# Side chains at a nanobody interface with a YCII-related protein

The target is a YCII-related domain-containing protein from Micrococcaceae.

Target sequence: MIYSLREGADRSAVMDVYPRHKAYYEEFRAAGGGLLALGPFQAPEPGLSSMGIFTSRGEAERFVAGDPFVLDGLAQPRLLEWNAVHLA

Starting nanobody, numbered sequentially along the chain: QVQLQESGGGLVQPGGSLRLSCAASGSTSGILRTGWYRQAPGKQRELVAAITSDGITYYADSVKGRFTISRDNAKNTVYLQMNSLKPEDTAVYYCTAFSSYDLLDYWGQGTQVTVSS

The predicted pose of the binder on its target:
Amino acid sequence: MIYSLREGADRSAVMDVYPRHKAYYEEFRAAGGGLLALGPFQAPEPGLSSMGIFTSRGEAERFVAGDPFVLDGLAQPRLLEWNAVHLA
Amino acid sequence: QVQLQESGGGLVQPGGSLRLSCAASGSTSGILRTGWYRQAPGKQRELVAAITSDGITYYADSVKGRFTISRDNAKNTVYLQMNSLKPEDTAVYYCTAFSSYDLLDYWGQGTQVTVSS
Repeated sequence: MIYSLREGADRSAVMDVYPRHKAYYEEFRAAGGGLLALGPFQAPEPGLSSMGIFTSRGEAERFVAGDPFVLDGLAQPRLLEWNAVHLA
Repeated sequence: QVQLQESGGGLVQPGGSLRLSCAASGSTSGILRTGWYRQAPGKQRELVAAITSDGITYYADSVKGRFTISRDNAKNTVYLQMNSLKPEDTAVYYCTAFSSYDLLDYWGQGTQVTVSS
């Protein structure tokens, strides 16, 4: 999952919604949701504000459908399937 | 991709009830969330209620306890039961669907709800 901020989504709007987003991803994980990691990029590029890693596409779809950042129109999600190789 | 048809709007007295329907057609198997937004004249659109494909519901604080969203999967139809209607509920109500195919919202044409004595 990659989020892009939509036009008009300034820092103030993001900070206003952030507590609901945090509660949402904490509840999603606590209920056994397949969320492995999420967070903003350190030096975000246009169209690449944050990323989340999920156990499946279905879990990512379920997550973005209920995420306050998406419900409130602040973020546009993209989902990319990734065949990761474990290197450690 | 997804077409949405709203129905059930109209004129109603304060304290009355209406039931809005949203029938979905097209690529309906990919709908992740269906919802209702409303827009009053001179105001921005606001979320009223939404239901996800796994049955989780969301409500605006202004409608909690008065409005109920429900889904009939056999008919690909989502309902908004609006009880105890107030003049401030007057708006155009839009059905929306969030699609897994492109992760975009699709919108109906809207249905007018007017609450006036």

Every structure and binding outcome here is computed rather than measured.

## 1. Y58H

The binder's Y58, in CDR2, rests against target G66. Would you expect Y58H to make a better or a worse binder?

Result: A better binder, by prediction, and the mutant becomes the current lead. H58 keeps G66 and adds target Y24 and L71, while binder T52 now meets target A65. The smaller ring may fit more snugly against this helical surface.

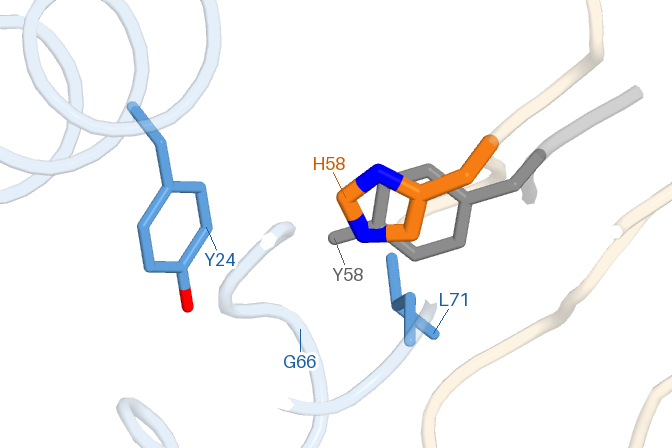
Y58H beside target Y24, G66 and L71, with the old side chain gray, the new one orange and target residues blue. Throughout, dashed lines are the polar contacts of just the one model drawn; the text goes by what most predictions agree on, which may be fewer bonds.

## 2. L32Q + A50V + D54Y

Binder L32, in CDR1, leans on target E61. In CDR2, A50 grazes target L71 and D54 forms a salt bridge with target R62. What do these replacements do to complex formation?

Result: It is predicted to be strongly disfavoured, and no reliable binding geometry emerges. Tyrosine cannot supply the charge that paired with R62, but any of the replacements could be responsible.

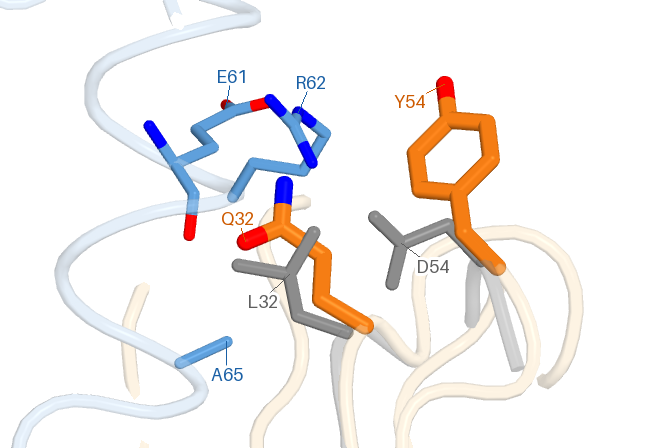
D54Y and L32Q superimposed on the earlier pose, near target E61, R62 and A65.

## 3. D54E + F98Y + L104M

Binder D54 pairs with target R62. In CDR3, F98 lies against target V64, A65, V70 and P77, and L104 brushes target Q76. Gain, loss or no change?

Result: A large predicted loss, with the binder's placement uncertain. Each replacement looks conservative, yet glutamate holds its charge farther out and tyrosine brings a hydroxyl to a nonpolar patch. Their effects cannot be separated.

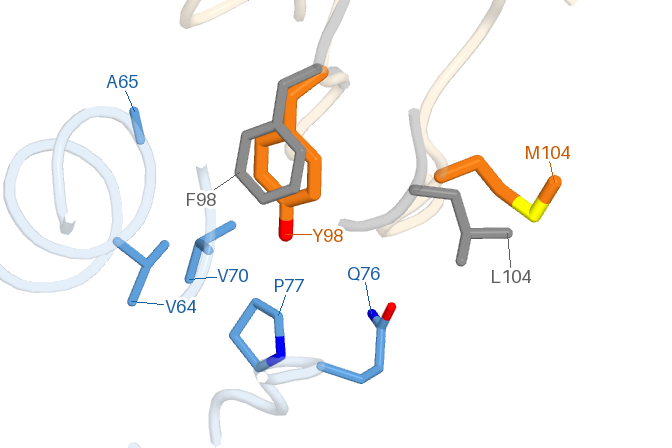
F98Y and L104M overlaid on the earlier pose, with target V64, A65, V70, Q76 and P77.

## 4. T34K + S53R

Neither T34 in CDR1 nor S53 in CDR2 touches the target consistently. With both made basic, does the binder attach better than before?

Result: No, it is predicted to attach far less well, and finds no convincing position. Contacts do not explain this. The long, charged side chains might disturb neighbouring binder residues that do meet the target.

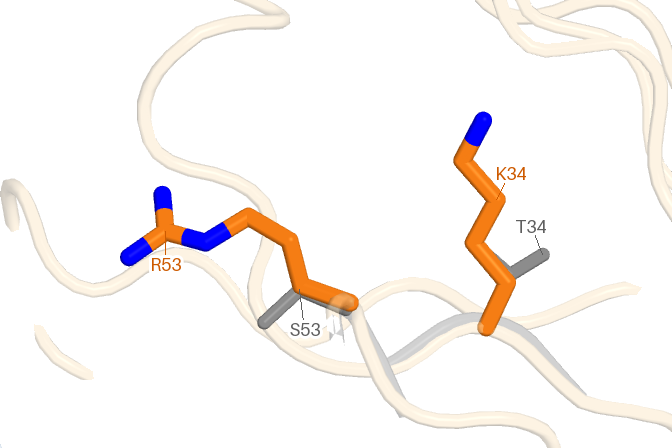
T34K and S53R on the earlier pose, with no target residue near enough to draw.

## 5. F98S

Binder F98 covers target V64, A65, V70 and P77. Does F98S undermine what the current lead does well?

Result: Yes, severely, in the prediction, and the complex cannot be modelled with confidence. This lone replacement shows that position 98 matters. Small, polar serine probably leaves bare the hydrophobic patch that the phenyl ring covered.

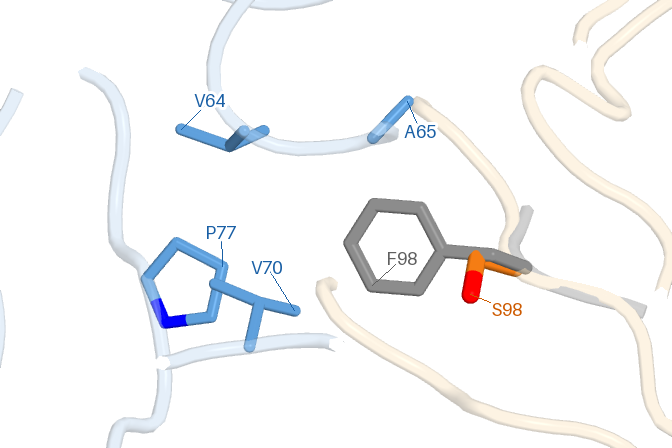
F98S set onto the earlier pose, facing target V64, A65, V70 and P77.

## 6. L32Y + L103I

Binder L32 touches target E61. L103, in CDR3, makes a backbone hydrogen bond to target Q76 and lies along P77, R78 and L79. Is this mutant a better or a worse binder?

Result: A much worse binder is predicted, with no dependable placement. Isoleucine branches close to the backbone and might spoil the fit along the target's strand, though the bulkier tyrosine could equally be responsible.

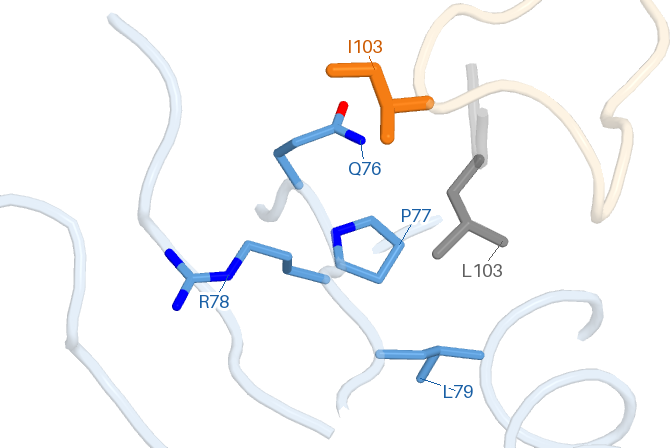
L103I overlaid on the earlier pose, beside target Q76, P77, R78 and L79.

## 7. L32V + L103D

The same binder leucines change, L32 beside target E61 and L103 along target Q76 to L79. How does complex formation respond?

Result: It is predicted to be heavily disfavoured, and the geometry is uncertain. Aspartate might seem a partner for target R78, but it gives up leucine's nonpolar surface, while valine shortens the reach toward E61. Either could matter.

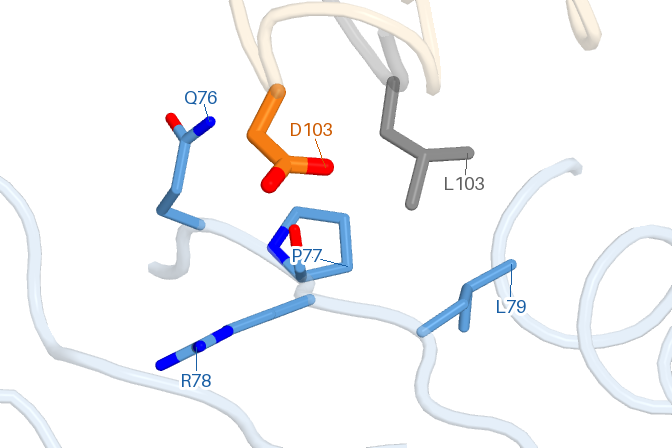
L103D with target Q76, P77, R78 and L79.

## 8. D105Y

Binder D105, in CDR3, has no lasting contact with the target. Gain, loss or no change from D105Y?

Result: A large predicted loss, leaving no trustworthy arrangement of the complex. No lost contact accounts for it. The aspartate may help shape the loop that presents F98 and L103.

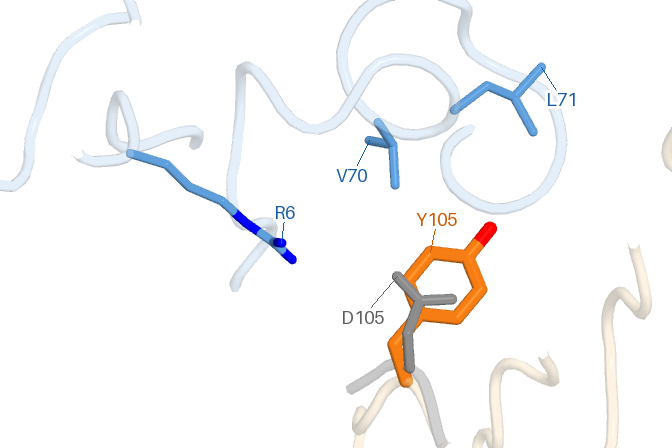
D105Y superimposed on the earlier pose, with target R6, V70 and L71.

## 9. T28V + T34R + L104R

Binder T28 and T34, in CDR1, make no consistent target contact, and L104 only skims target Q76. Does this mutant attach better than before?

Result: Yes, it is predicted to attach better, and it becomes the current lead. V28 and R34 still make no regular contact and R104 still only skims Q76, so the contacts leave the gain unexplained. Position 34 can evidently take a positive charge, which casts some suspicion on S53R in mutant 4.

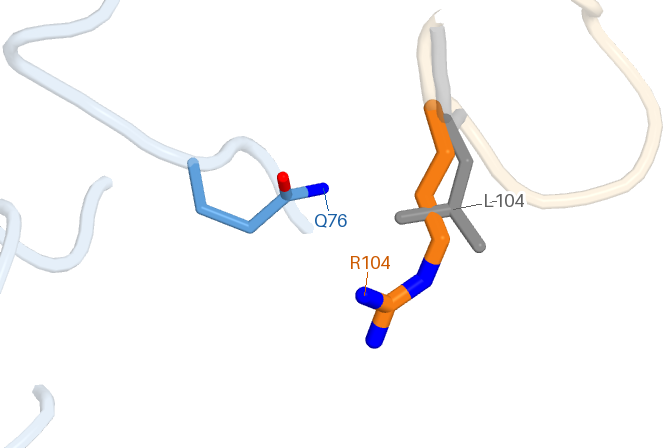
L104R next to target Q76.

## 10. D54Y + S100D

Binder D54 bridges to target R62, while S100, in CDR3, lightly touches target R57 and E61. Does this pair undermine the current lead?

Result: Yes, the predicted setback is large, and the binder has no well-defined position. Tyrosine removes the charge facing R62, and the new aspartate might be repelled by E61. Neither effect is isolated.

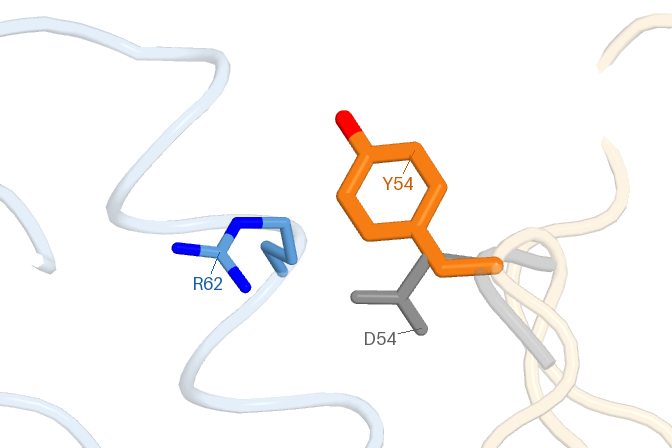
D54Y placed on the earlier pose, beside target R62.

## 11. V28I + G30S

Binder V28 and G30 lie in CDR1, without sustained target contact. Do these replacements make a better or a worse binder?

Result: Neither; predicted binding stays comparable, and the current lead is kept. I28 and S30 also stay off the target, which probably explains the tolerance. Binder H58 regains a contact with target Y24 that comes and goes between models.

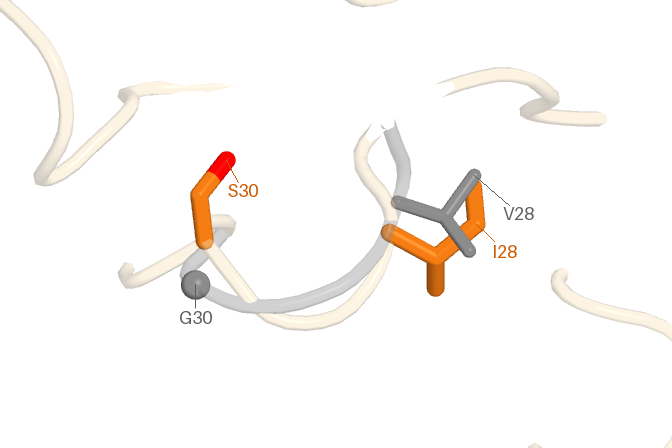
V28I and G30S, with no target residue within drawing range.

## 12. T52V + S99L

Binder T52, in CDR2, sits against target A65, while S99, in CDR3, has no regular target contact. What happens to complex formation?

Result: It is predicted to be favoured, and this mutant becomes the current lead. V52 keeps the A65 contact, L99 stays off the target, and binder H58 again meets target Y24. Exchanging threonine's hydroxyl for a methyl plausibly suits the nonpolar alanine, but S99L may contribute through the loop's shape.

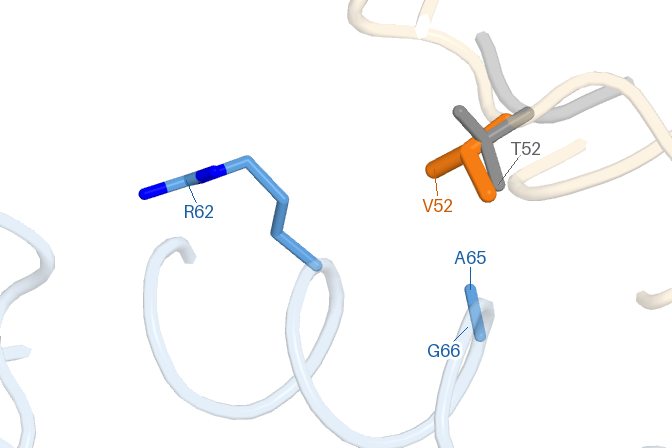
T52V near target R62, A65 and G66.

## 13. L32P + S100N

Binder L32 rests on target E61, and S100 grazes target R57 and E61. Gain, loss or no change?

Result: A large predicted loss, without a credible bound arrangement. Proline restricts the backbone and could reshape CDR1 right beside binder R33, although asparagine's part remains unknown.

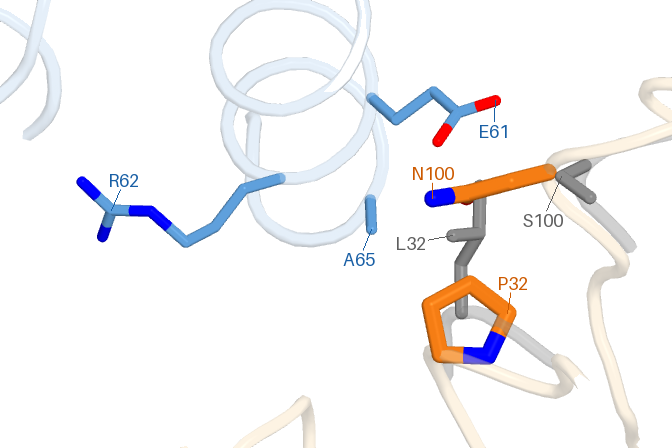
S100N and L32P overlaid on the earlier pose, with target E61, R62 and A65.

## 14. L32Y + R33L + D102S

Binder L32 meets target E61. R33 hydrogen-bonds to the backbone of target A65 and lies against A65 and L71, while D102, in CDR3, brushes target Q76. Does this mutant attach better than before?

Result: No, it is expected to attach far less well, and its placement is unresolved. A leucine side chain cannot donate arginine's hydrogen bond, which is one possible cause. L32Y also appeared in mutant 6, which fared similarly.

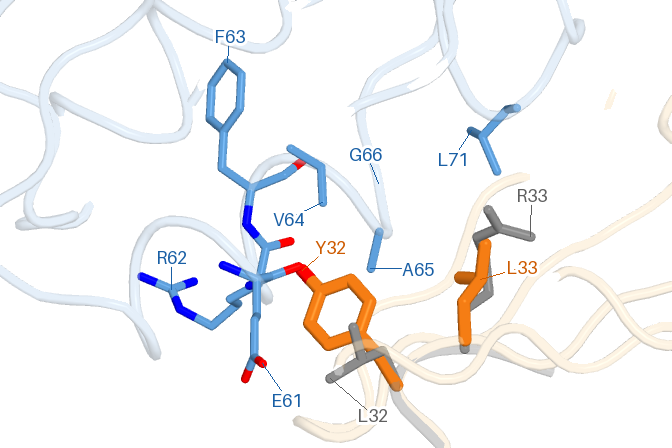
L32Y and R33L on the earlier pose, with target E61 through G66 and L71.

## 15. R104E

In the current lead, binder R104 rests against target Q76. Does reversing its charge undermine the interaction?

Result: No, the mutant is predicted to keep pace, and the current lead stays. E104 trades the Q76 contact for a salt bridge with target R6. That bridge may only repay the lost contact and the cost of shedding water. This position appears to accept either charge.

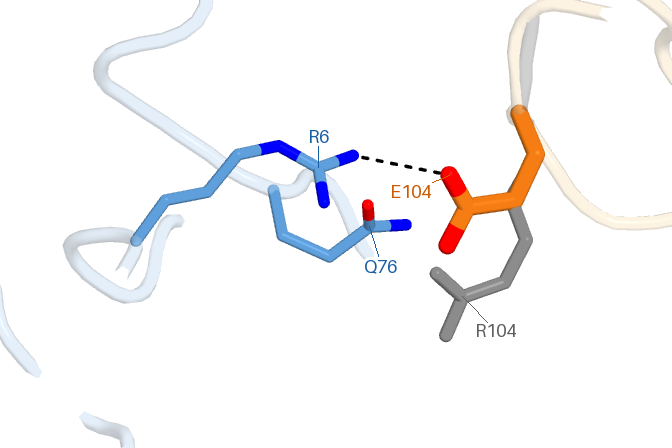
R104E with target R6 and Q76.

## 16. R33G + F98L

Binder R33 hydrogen-bonds to target A65 and touches L71, while F98 covers target V64, A65 and V70. A better or a worse binder?

Result: A far worse binder, by prediction, with no reliable docking position. Glycine removes the whole arginine side chain, and leucine lacks phenylalanine's broad, flat face. Both probably thin the packing around A65, in unknown proportions.

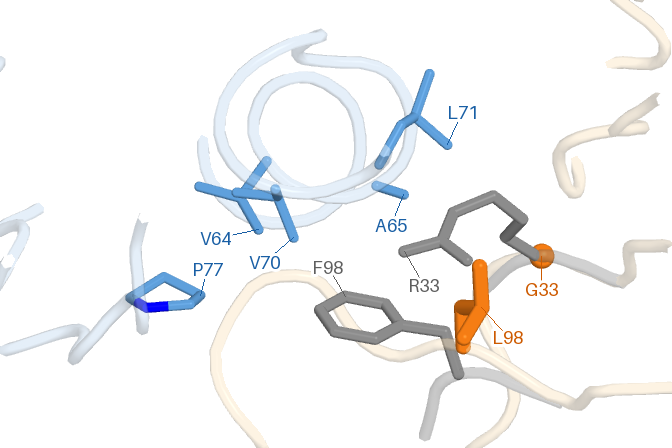
F98L and R33G superimposed on the earlier pose, with target V64, A65, V70, L71 and P77.

## 17. L32H

Binder L32 lies against target E61. What does L32H alone do to complex formation?

Result: It is predicted to be strongly disfavoured. Yet H32 keeps the E61 contact and adds a hydrogen bond to it, so the contacts do not explain the drop. Since mutants with glutamine, tyrosine, valine or proline here also fared poorly, leucine's particular size and nonpolar shape may matter more than a polar bond.

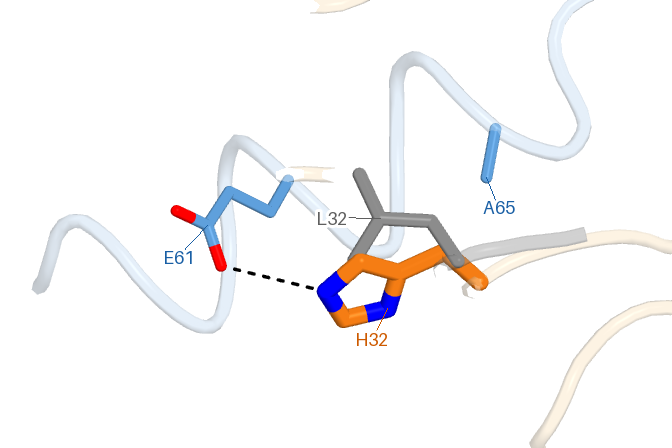
L32H beside target E61 and A65.

## 18. L32H + D54Q

Binder L32 touches target E61, and D54 pairs with target R62. Gain, loss or no change when both are replaced?

Result: A large predicted loss, and the binding geometry is now uncertain too. Neutral glutamine cannot form the salt bridge, which may add to the damage, but L32H was already very costly alone.

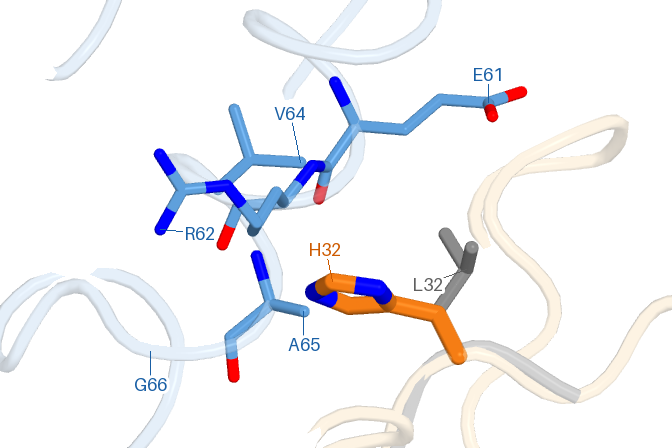
L32H on the earlier pose, with target E61, R62, V64, A65 and G66.

## 19. A50M + V52F + F98N

Binder A50 skims target L71, V52 touches A65, and F98 lies on V64, A65 and V70. Does this mutant attach better than before?

Result: No, it is predicted to attach far less well, with no convincing complex. Polar asparagine probably suits the hydrophobic patch poorly, as serine did, and the larger residues at 50 and 52 may add crowding.

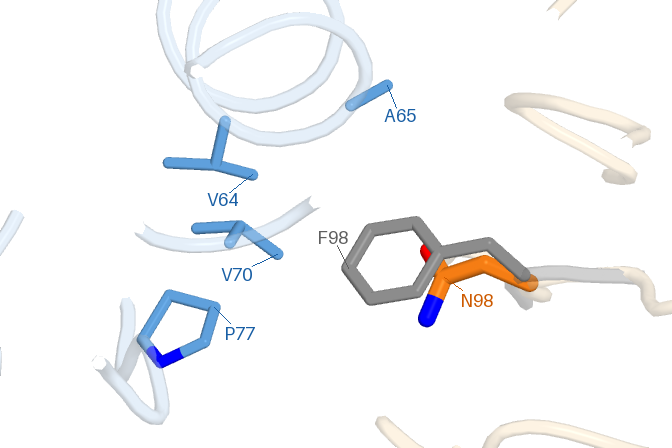
F98N overlaid on the earlier pose, facing target V64, A65, V70 and P77.

## What this target wants

The best design is mutant 12, carrying T28V + T34R + T52V + Y58H + S99L + L104R. It is predicted to bind far better than the starting nanobody, and its interface is modelled with moderate confidence.

Final sequence: QVQLQESGGGLVQPGGSLRLSCAASGSVSGILRRGWYRQAPGKQRELVAAIVSDGITHYADSVKGRFTISRDNAKNTVYLQMNSLKPEDTAVYYCTAFLSYDLRDYWGQGTQVTVSS

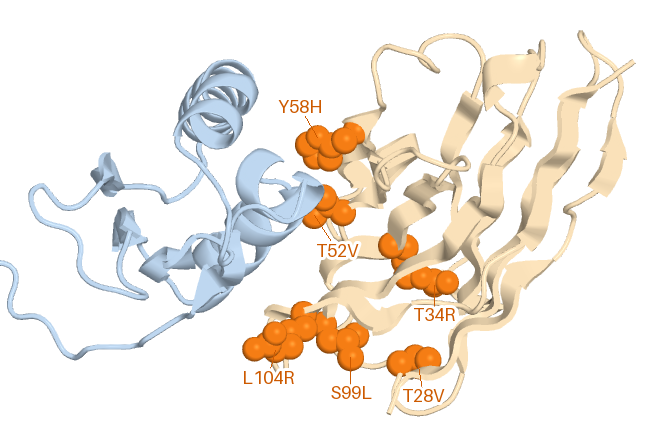
The final complex, with the target pale blue, the binder pale orange and side chains that differ from the start as orange spheres.

The predictions favour nonpolar cover for the target's helical patch at V64, A65, V70 and L71. The binder supplies this with phenylalanine at 98, a compact valine at 52 and framework L47 against L71. Histidine is preferred to tyrosine at 58, where it reaches target Y24, G66 and L71. Leucine is favoured at 32, even though it faces the acidic E61.

Polar anchors accompany this packing. Binder R33 and framework Y37 hydrogen-bond to the backbones of target A65 and L71 respectively, D54 pairs with target R62, and L103 bonds through its backbone to target Q76 while lying along P77 to L79. Every mutant that changed 33, 54 or 103 fared poorly, though always with other replacements present, so keeping them is the cautious reading.

The clearest things to avoid are serine at 98, histidine at 32 and tyrosine at 105, each sufficient for a large predicted loss. Binder positions 28, 30 and 104 offer more freedom. In these predictions, preserving the close fit counts for more than adding a hydrogen bond or salt bridge.